Scientist: What is the target, and where does the binder sit?

Colleague: It is an integrating conjugative element protein from Gammaproteobacteria. The site is mostly helical, with hydrophobic side chains among glutamines and glutamates. All structures and binding outcomes here are computed predictions, not laboratory measurements.

Scientist: The target sequence is: MPLHRSPPAWWPRPLAVGLLLVLLTGASQAETWVITDQAHPVTATGSSRVLLLDAQQHLEEQLTDALPKDPQQAQVAFQQLLQSPEGRRLQAELVKAQQDVTDAWSLGVEKIPAVVVDRQYVVYGEPDVPRALELIAKARRTR

The starting design, a 79-residue minibinder, is: MKKKKQKKLQVEFVALIAERLMKRHGGGTVPPSVEKKLRRLADRALEEIEDSDDDDADEELQEFVDDFWDIFLDFLKDN

The predicted pose of the binder on its target:
């Protein structure tokens, strides 16, 4: 019996290319996304949108670890959680986690950490966000 | 409908937690027959929620949660 290693059904195969360009319309401000997971920490993210690809797994682990060990008590606690404000917040976190995975796949991100500007410029393997942004800015000036 | 989409996400949320709870009590594995039963239950719940109105969607979600706990408690009796 294999462990839970299957990716979600919407998991596409990544392309084997380092720089991915995606043309966006309608955006008027520079937008920075940081795509990573807990095994690949990133520093100085500032106001960037952080997409943690393993957030759903960690949310699930935290919830099951927090439930009472006794099955009947766990059933009652889970039912109460599902109908509570905290449960609604956790469900919203799940939606965000699933959307973040979808958004990362739509860009064709092949490696992590990835720093993406305007859904168009990507730097891989640079966990210091300010430095990644400098690399992107330099590349944009020479093009 | 927005409420149906939310209830479908709740079914997925419950299904994910169910798998982890069973792995916790089953030593890290869940028998393929139990996994298949849970998947069929979740798929049926998603179909019934899609075919229902908003008020019935709450009832379908609750039925799924109750059915999951019945499966979980049976799983514990076998282990």
């Amino acid at each position: 019996m294999p462990l839970h290693r299957s990716p979600p059904a919407w998991w596409p195969r990544p392309l084997a290319v380092g720089l991915l360009l995606v043309l966006l319309t309608g955006a008027s401000q520079a937008e920075t996304w940081v795509i990573t997971d807990q095994a690949h920490p990133v520093t100085a993210t500032g106001s960037s949108r952080v997409l943690l690809l393993d957030a759903q797994q960690h949310l699930e682990e935290q919830l099951t670890d927090a439930l009472p060990k006794d099955p009947q008590q766990a059933q009652v606690a889970f039912q109460q959680l599902l109908q509570s404000p905290e449960g609604r917040r956790l469900q919203a976190e799940l939606v965000k986690a699933q959307q973040d995975v979808t958004d990362a796949w739509s860009l064709g991100v092949e490696k992590i950490p990835a720093v993406v500007v305007d859904r168009q410029y990507v730097v891989y393997g640079e966990p210091d966000v300010p430095r990644a942004l400098e690399l992107i800015a330099k590349a944009r000036r020479t093009r | 409908m927005k409420k149906k989409k939310q209830k479908k996400l709740q079914v997925e949320f419950v299904a994910l937690i169910a798998e982890r709870l069973m792995k916790r009590h089953g030593g890290g594995t869940v028998p393929p027959s139990v996994e298949k039963k849970l998947r069929r239950l979740a798929d049926r719940a998603l179909e019934e929620i899609e075919d229902s109105d908003d008020d019935d969607a709450d009832e379908e979600l609750q039925e799924f949660v109750d059915d999951f706990w019945d499966i979980f408690l049976d799983f514990l009796k076998d282990n």

Helices 1 and 3 of the binder face the target. The first round is Q62A, in helix 3. What happens?

Colleague: It underperforms in silico and is dropped. Binder Q62 hydrogen-bonds to target Q79, which alanine's side chain cannot do. The variant's pose is too uncertain, though, to confirm that as the cause.

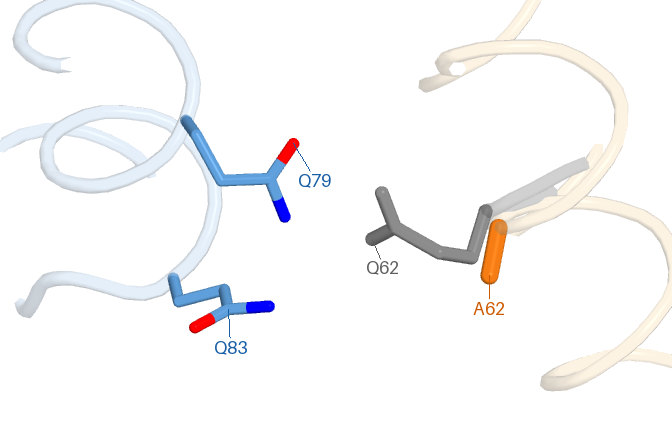
Q62A overlaid on the earlier pose, with the old side chain gray, the new one orange and target Q79 and Q83 blue. In every panel, a dashed line is a polar contact in that particular model; the text counts only contacts that most of the models share.

Scientist: What about Q10Y with E19Q, both in helix 1?

Colleague: Predicted affinity holds about level, so neither is kept. Binder Q10 hydrogen-bonds to target Q91, while tyrosine instead lies against L82, L90, Q91 and L94. The pose shifts and binder I17 loses target T64 and F78, so gains and losses may cancel. Position 19 makes no lasting contact either way.

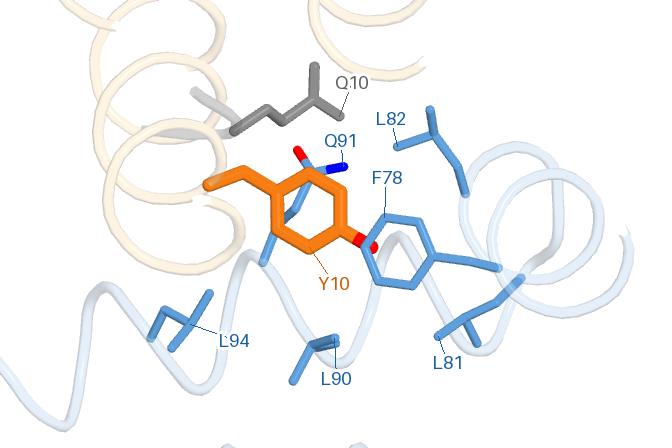
Q10Y with target L82, L90, Q91 and L94.

Scientist: And L16V in helix 1 with W69F in helix 3?

Colleague: The pair performs about the same in silico and is set aside. Both side chains shrink: position 16 keeps target E60 but loses Q56, and position 69 keeps Q75 and F78 but loses A74. The pose also moves, and their separate effects are unclear.

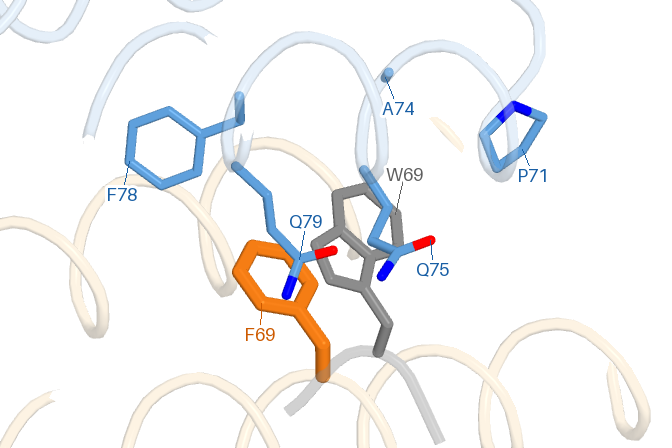
W69F with target A74, Q75 and F78.

Scientist: What does R20A do in helix 1?

Colleague: It is predicted to improve binding and becomes the working design. Arginine lies along target E60, E61 and T64, forming a salt bridge with E61, whereas alanine touches only E60. Meanwhile binder Q10 gains target L82, and binder F13 gains L90. An exposed salt bridge is often worth little, and removing the long side chain may let the helix settle better.

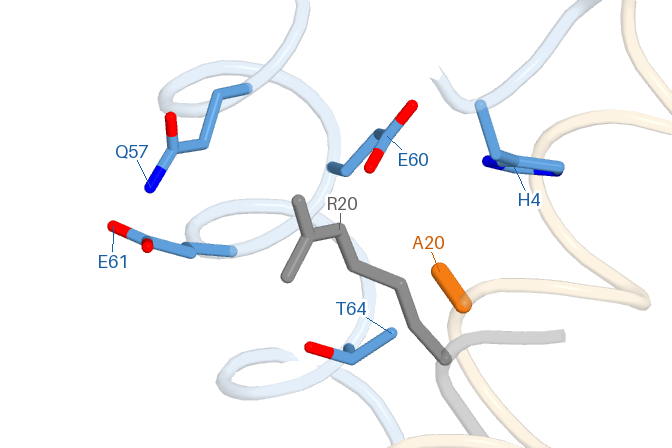
R20A with target E60, E61 and T64.

Scientist: Next are E12D and E19Y, in helix 1.

Colleague: Predicted affinity hardly moves, and both are left behind. Binder E12 has no stable contact, and in a shifted pose aspartate only grazes target W10, L94 and Q98. Tyrosine at 19 finds no steady partner.

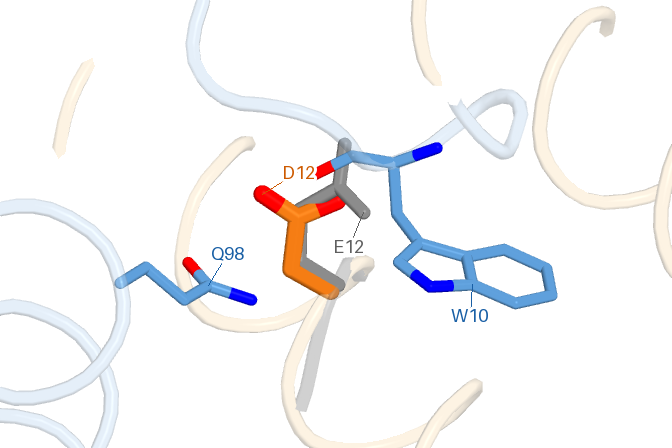
E12D near target W10 and Q98, with the old binder overlaid on the new pose.

Scientist: How does L16V fare alone?

Colleague: It outperforms the working design in silico and replaces it. Leucine and valine both touch target Q56, E60 and L94 here, so the contacts don't explain the gain. The pose shifts, perhaps because a shorter side chain seats the helix more comfortably.

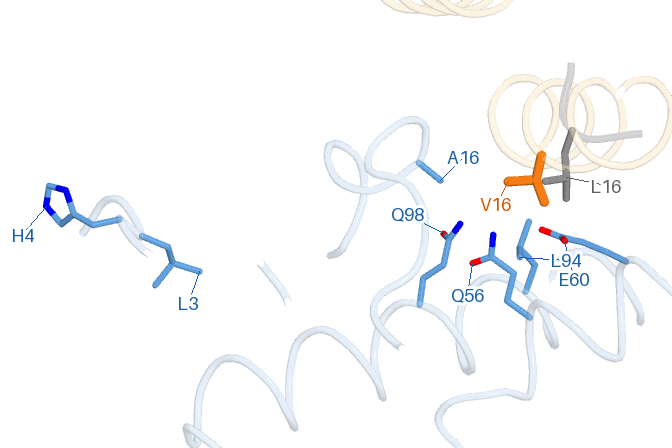
L16V with target Q56, E60 and L94.

Scientist: And V14M, also in helix 1?

Colleague: Predicted affinity falls, so valine stays. It touches target F78 and L82, while methionine keeps only F78. In helix 3, binder Q62 also loses its bond to target Q79, and binder W69 loses A74. The longer chain may not fit this space.

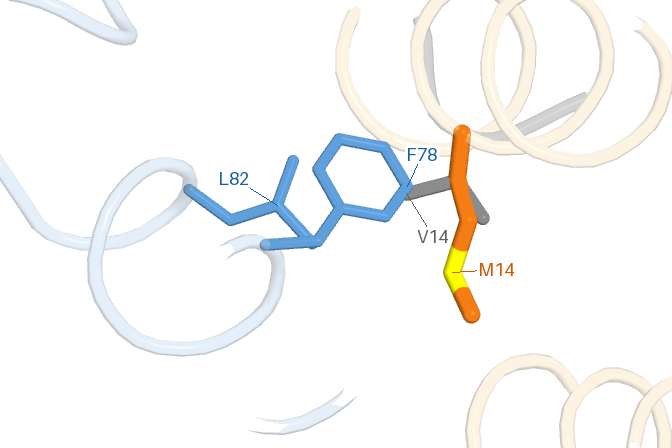
V14M with target F78 and L82.

Scientist: What comes of W69M in helix 3?

Colleague: It is predicted to impair binding severely and is discarded. Tryptophan spans target A74, Q75 and F78, but methionine reaches only F78, and binder Q62 loses its bond to target Q79. A flexible chain seems a poor substitute for a broad, rigid ring.

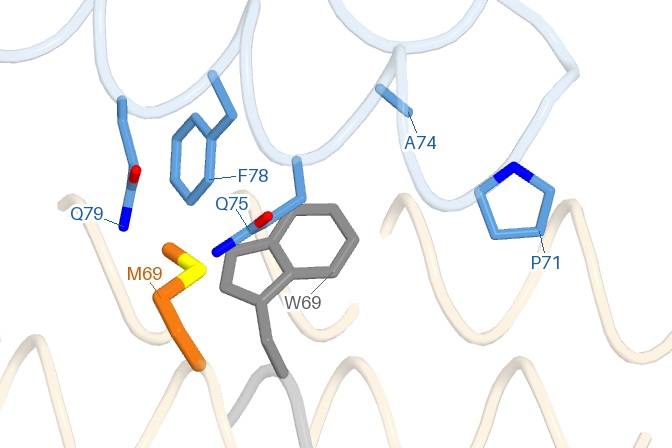
W69M with target A74, Q75 and F78.

Scientist: Then L61F with V65F, both in helix 3?

Colleague: Predicted affinity rises, and both join the working design. Binder L61 has no steady contact, and V65 only brushes target Q79 and L82. In a shifted pose, F61 rests on L82, while F65 covers Q75, F78, Q79 and L82. The rings plausibly bury surface that the smaller residues leave open, though their individual shares are unknown.

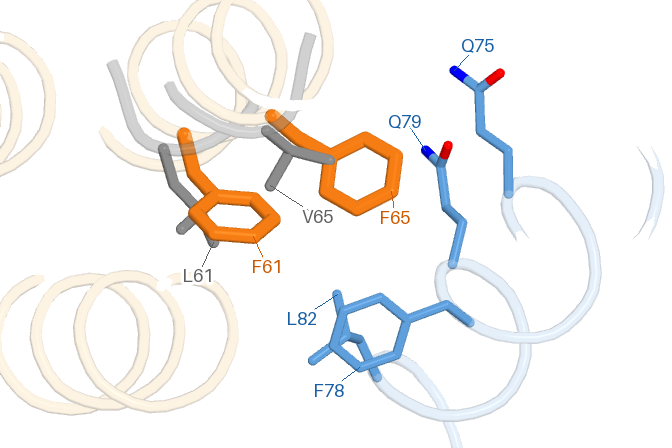
L61F and V65F with target Q75, F78, Q79 and L82.

Scientist: What about L73A, farther along that helix?

Colleague: It underperforms in silico, so leucine remains. Leucine sits against target P71, which alanine scarcely reaches, probably leaving the proline's nonpolar ring less covered. Binder R24 also ends up near target K69, a pairing of like charges that may add to the cost.

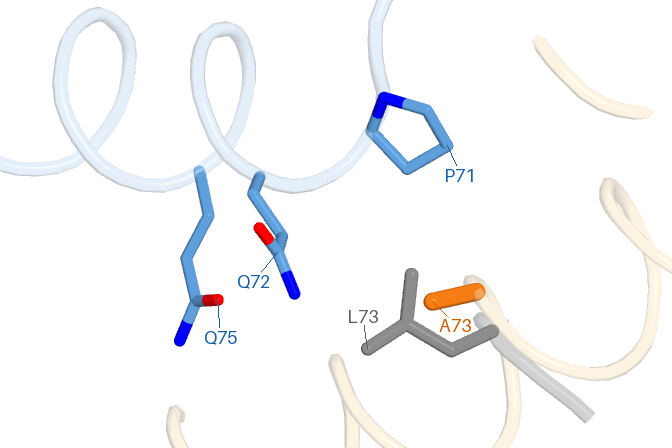
L73A with target P71, Q72 and Q75.

Scientist: Back in helix 1, how does F13L do?

Colleague: The mutation is predicted to impair binding and is not kept. Phenylalanine nestles among target L63, F78, L82, L90, Q91 and L94. Leucine retains only F78, L82 and L94, suggesting that it is hydrophobic enough but too small to fill the hollow.

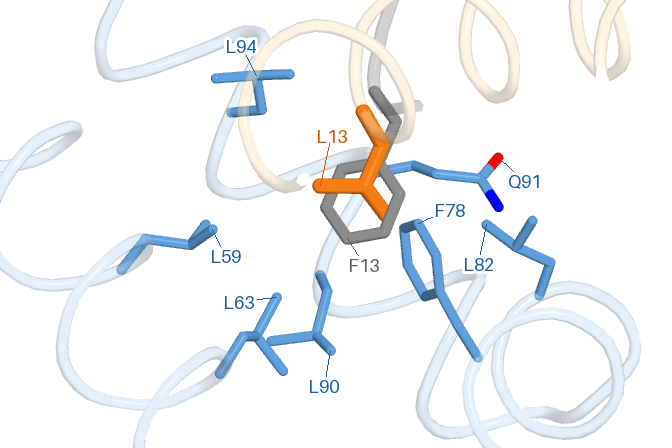
F13L with target L63, F78, L82, L90, Q91 and L94.

Scientist: And E12D paired with L38A, which is in helix 2?

Colleague: Together they outperform the working design in silico, and both carry forward. Either acid at position 12 just skims target L94, and position 38 has no lasting target contact before or after. The interface offers no explanation, and neither mutation can be credited alone.

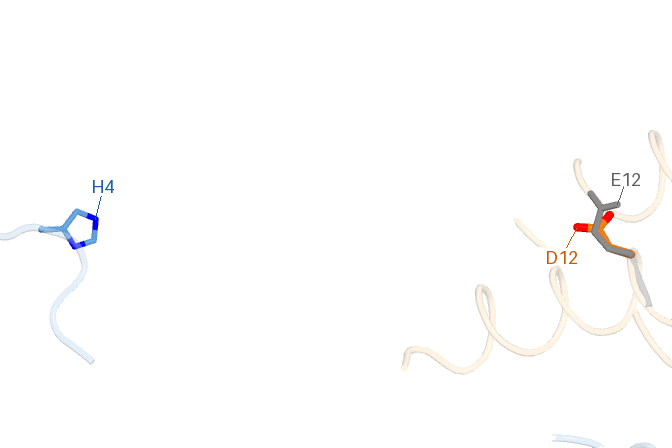
E12D with target H4.

Scientist: What does W69F do by itself?

Colleague: Predicted affinity falls, and tryptophan stays. In the working design, its ring NH donates a hydrogen bond to the backbone of target P71. Phenylalanine keeps Q75 and F78 but loses that bond and A74. Such a cost may have masked the benefit of L16V when they were paired, although the design was different then.

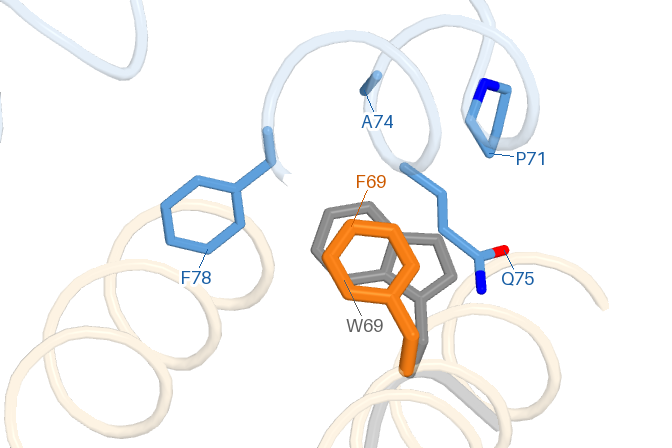
W69F with target P71, A74, Q75 and F78.

Scientist: How about D12N in helix 1 with Q62L in helix 3?

Colleague: Predicted binding is essentially unchanged, so the working design stands. Binder D12 only grazes target L94, whereas asparagine hydrogen-bonds to Q98. Leucine at 62 gives up the bond to target Q79. One bond may compensate for the other, or the Q79 bond may be dispensable here.

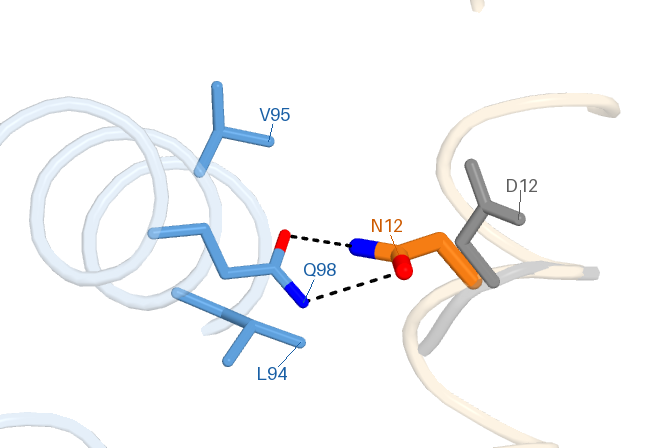
D12N with target L94, V95 and Q98.

Scientist: And L21T, in helix 1?

Colleague: It underperforms by a wide margin in silico and is dropped. Leucine presses against target T64 and L67, while the shorter, more polar threonine hardly meets either. The likely cost is lost hydrophobic packing, and threonine is also less suited to a helix.

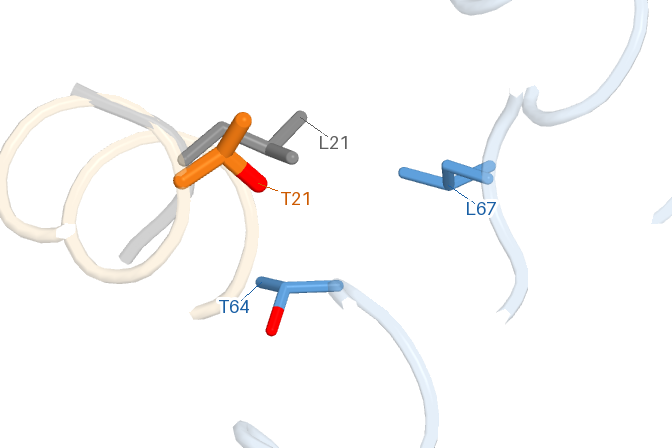
L21T with target T64 and L67, the old binder overlaid on the new pose.

Scientist: What of H25A in helix 1 with D66N in helix 3?

Colleague: Predicted affinity stays about where it is, and neither is adopted. Position 25 has no stable target contact in either form, and position 66 only brushes target Q75, charged or neutral. Both appear peripheral.

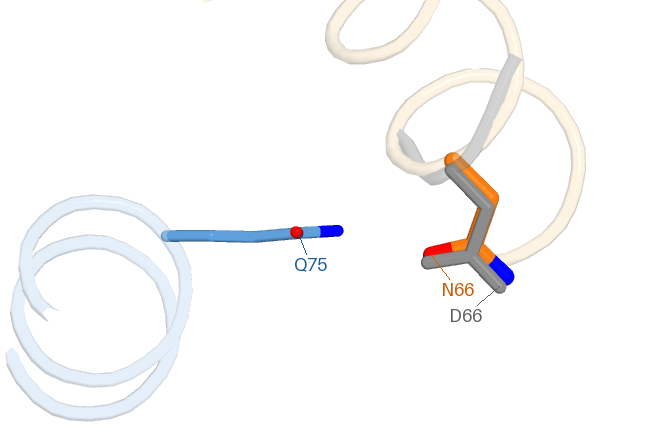
D66N with target Q75.

Scientist: And V14L, in helix 1?

Colleague: It is predicted to impair binding, so valine is retained. Like methionine, leucine keeps target F78 but loses L82. Both results suggest that this spot suits a compact side chain.

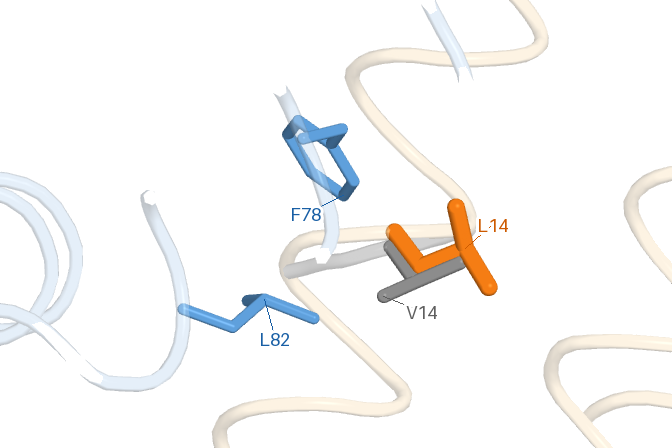
V14L with target F78 and L82.

Scientist: Which design comes out best overall?

Colleague: The one carrying E12D, L16V, R20A, L38A, L61F and V65F. It far outperforms the start in silico, with a confidently predicted interface.

Its sequence is: MKKKKQKKLQVDFVAVIAEALMKRHGGGTVPPSVEKKARRLADRALEEIEDSDDDDADEEFQEFFDDFWDIFLDFLKDN

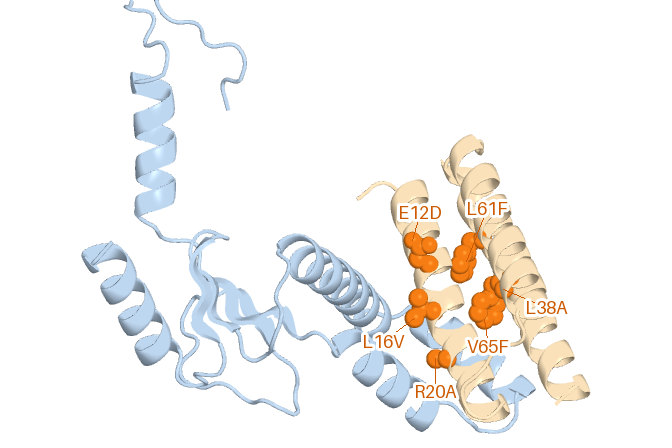
The final complex, with the target pale blue, the binder pale orange and side chains that differ from the start as orange spheres.

Scientist: So what does this target want from a binder?

Colleague: The predictions favor hydrophobic coverage around target F78 and L82, with side chains sized to each spot. On binder helix 1, that means a large aromatic at 13, compact valines at 14 and 16, alanine at 20, and leucine at 21 against target T64 and L67. On helix 3, they favor phenylalanines at 61 and 65 as a pair, tryptophan at 69 for its breadth and backbone bond, and leucine at 73 over target P71. Binder Q62 bonds to target Q79, though its importance is less certain.

They disfavor shrinking binder positions 13, 21, 69 or 73, lengthening 14, or keeping arginine at 20 just for its salt bridge.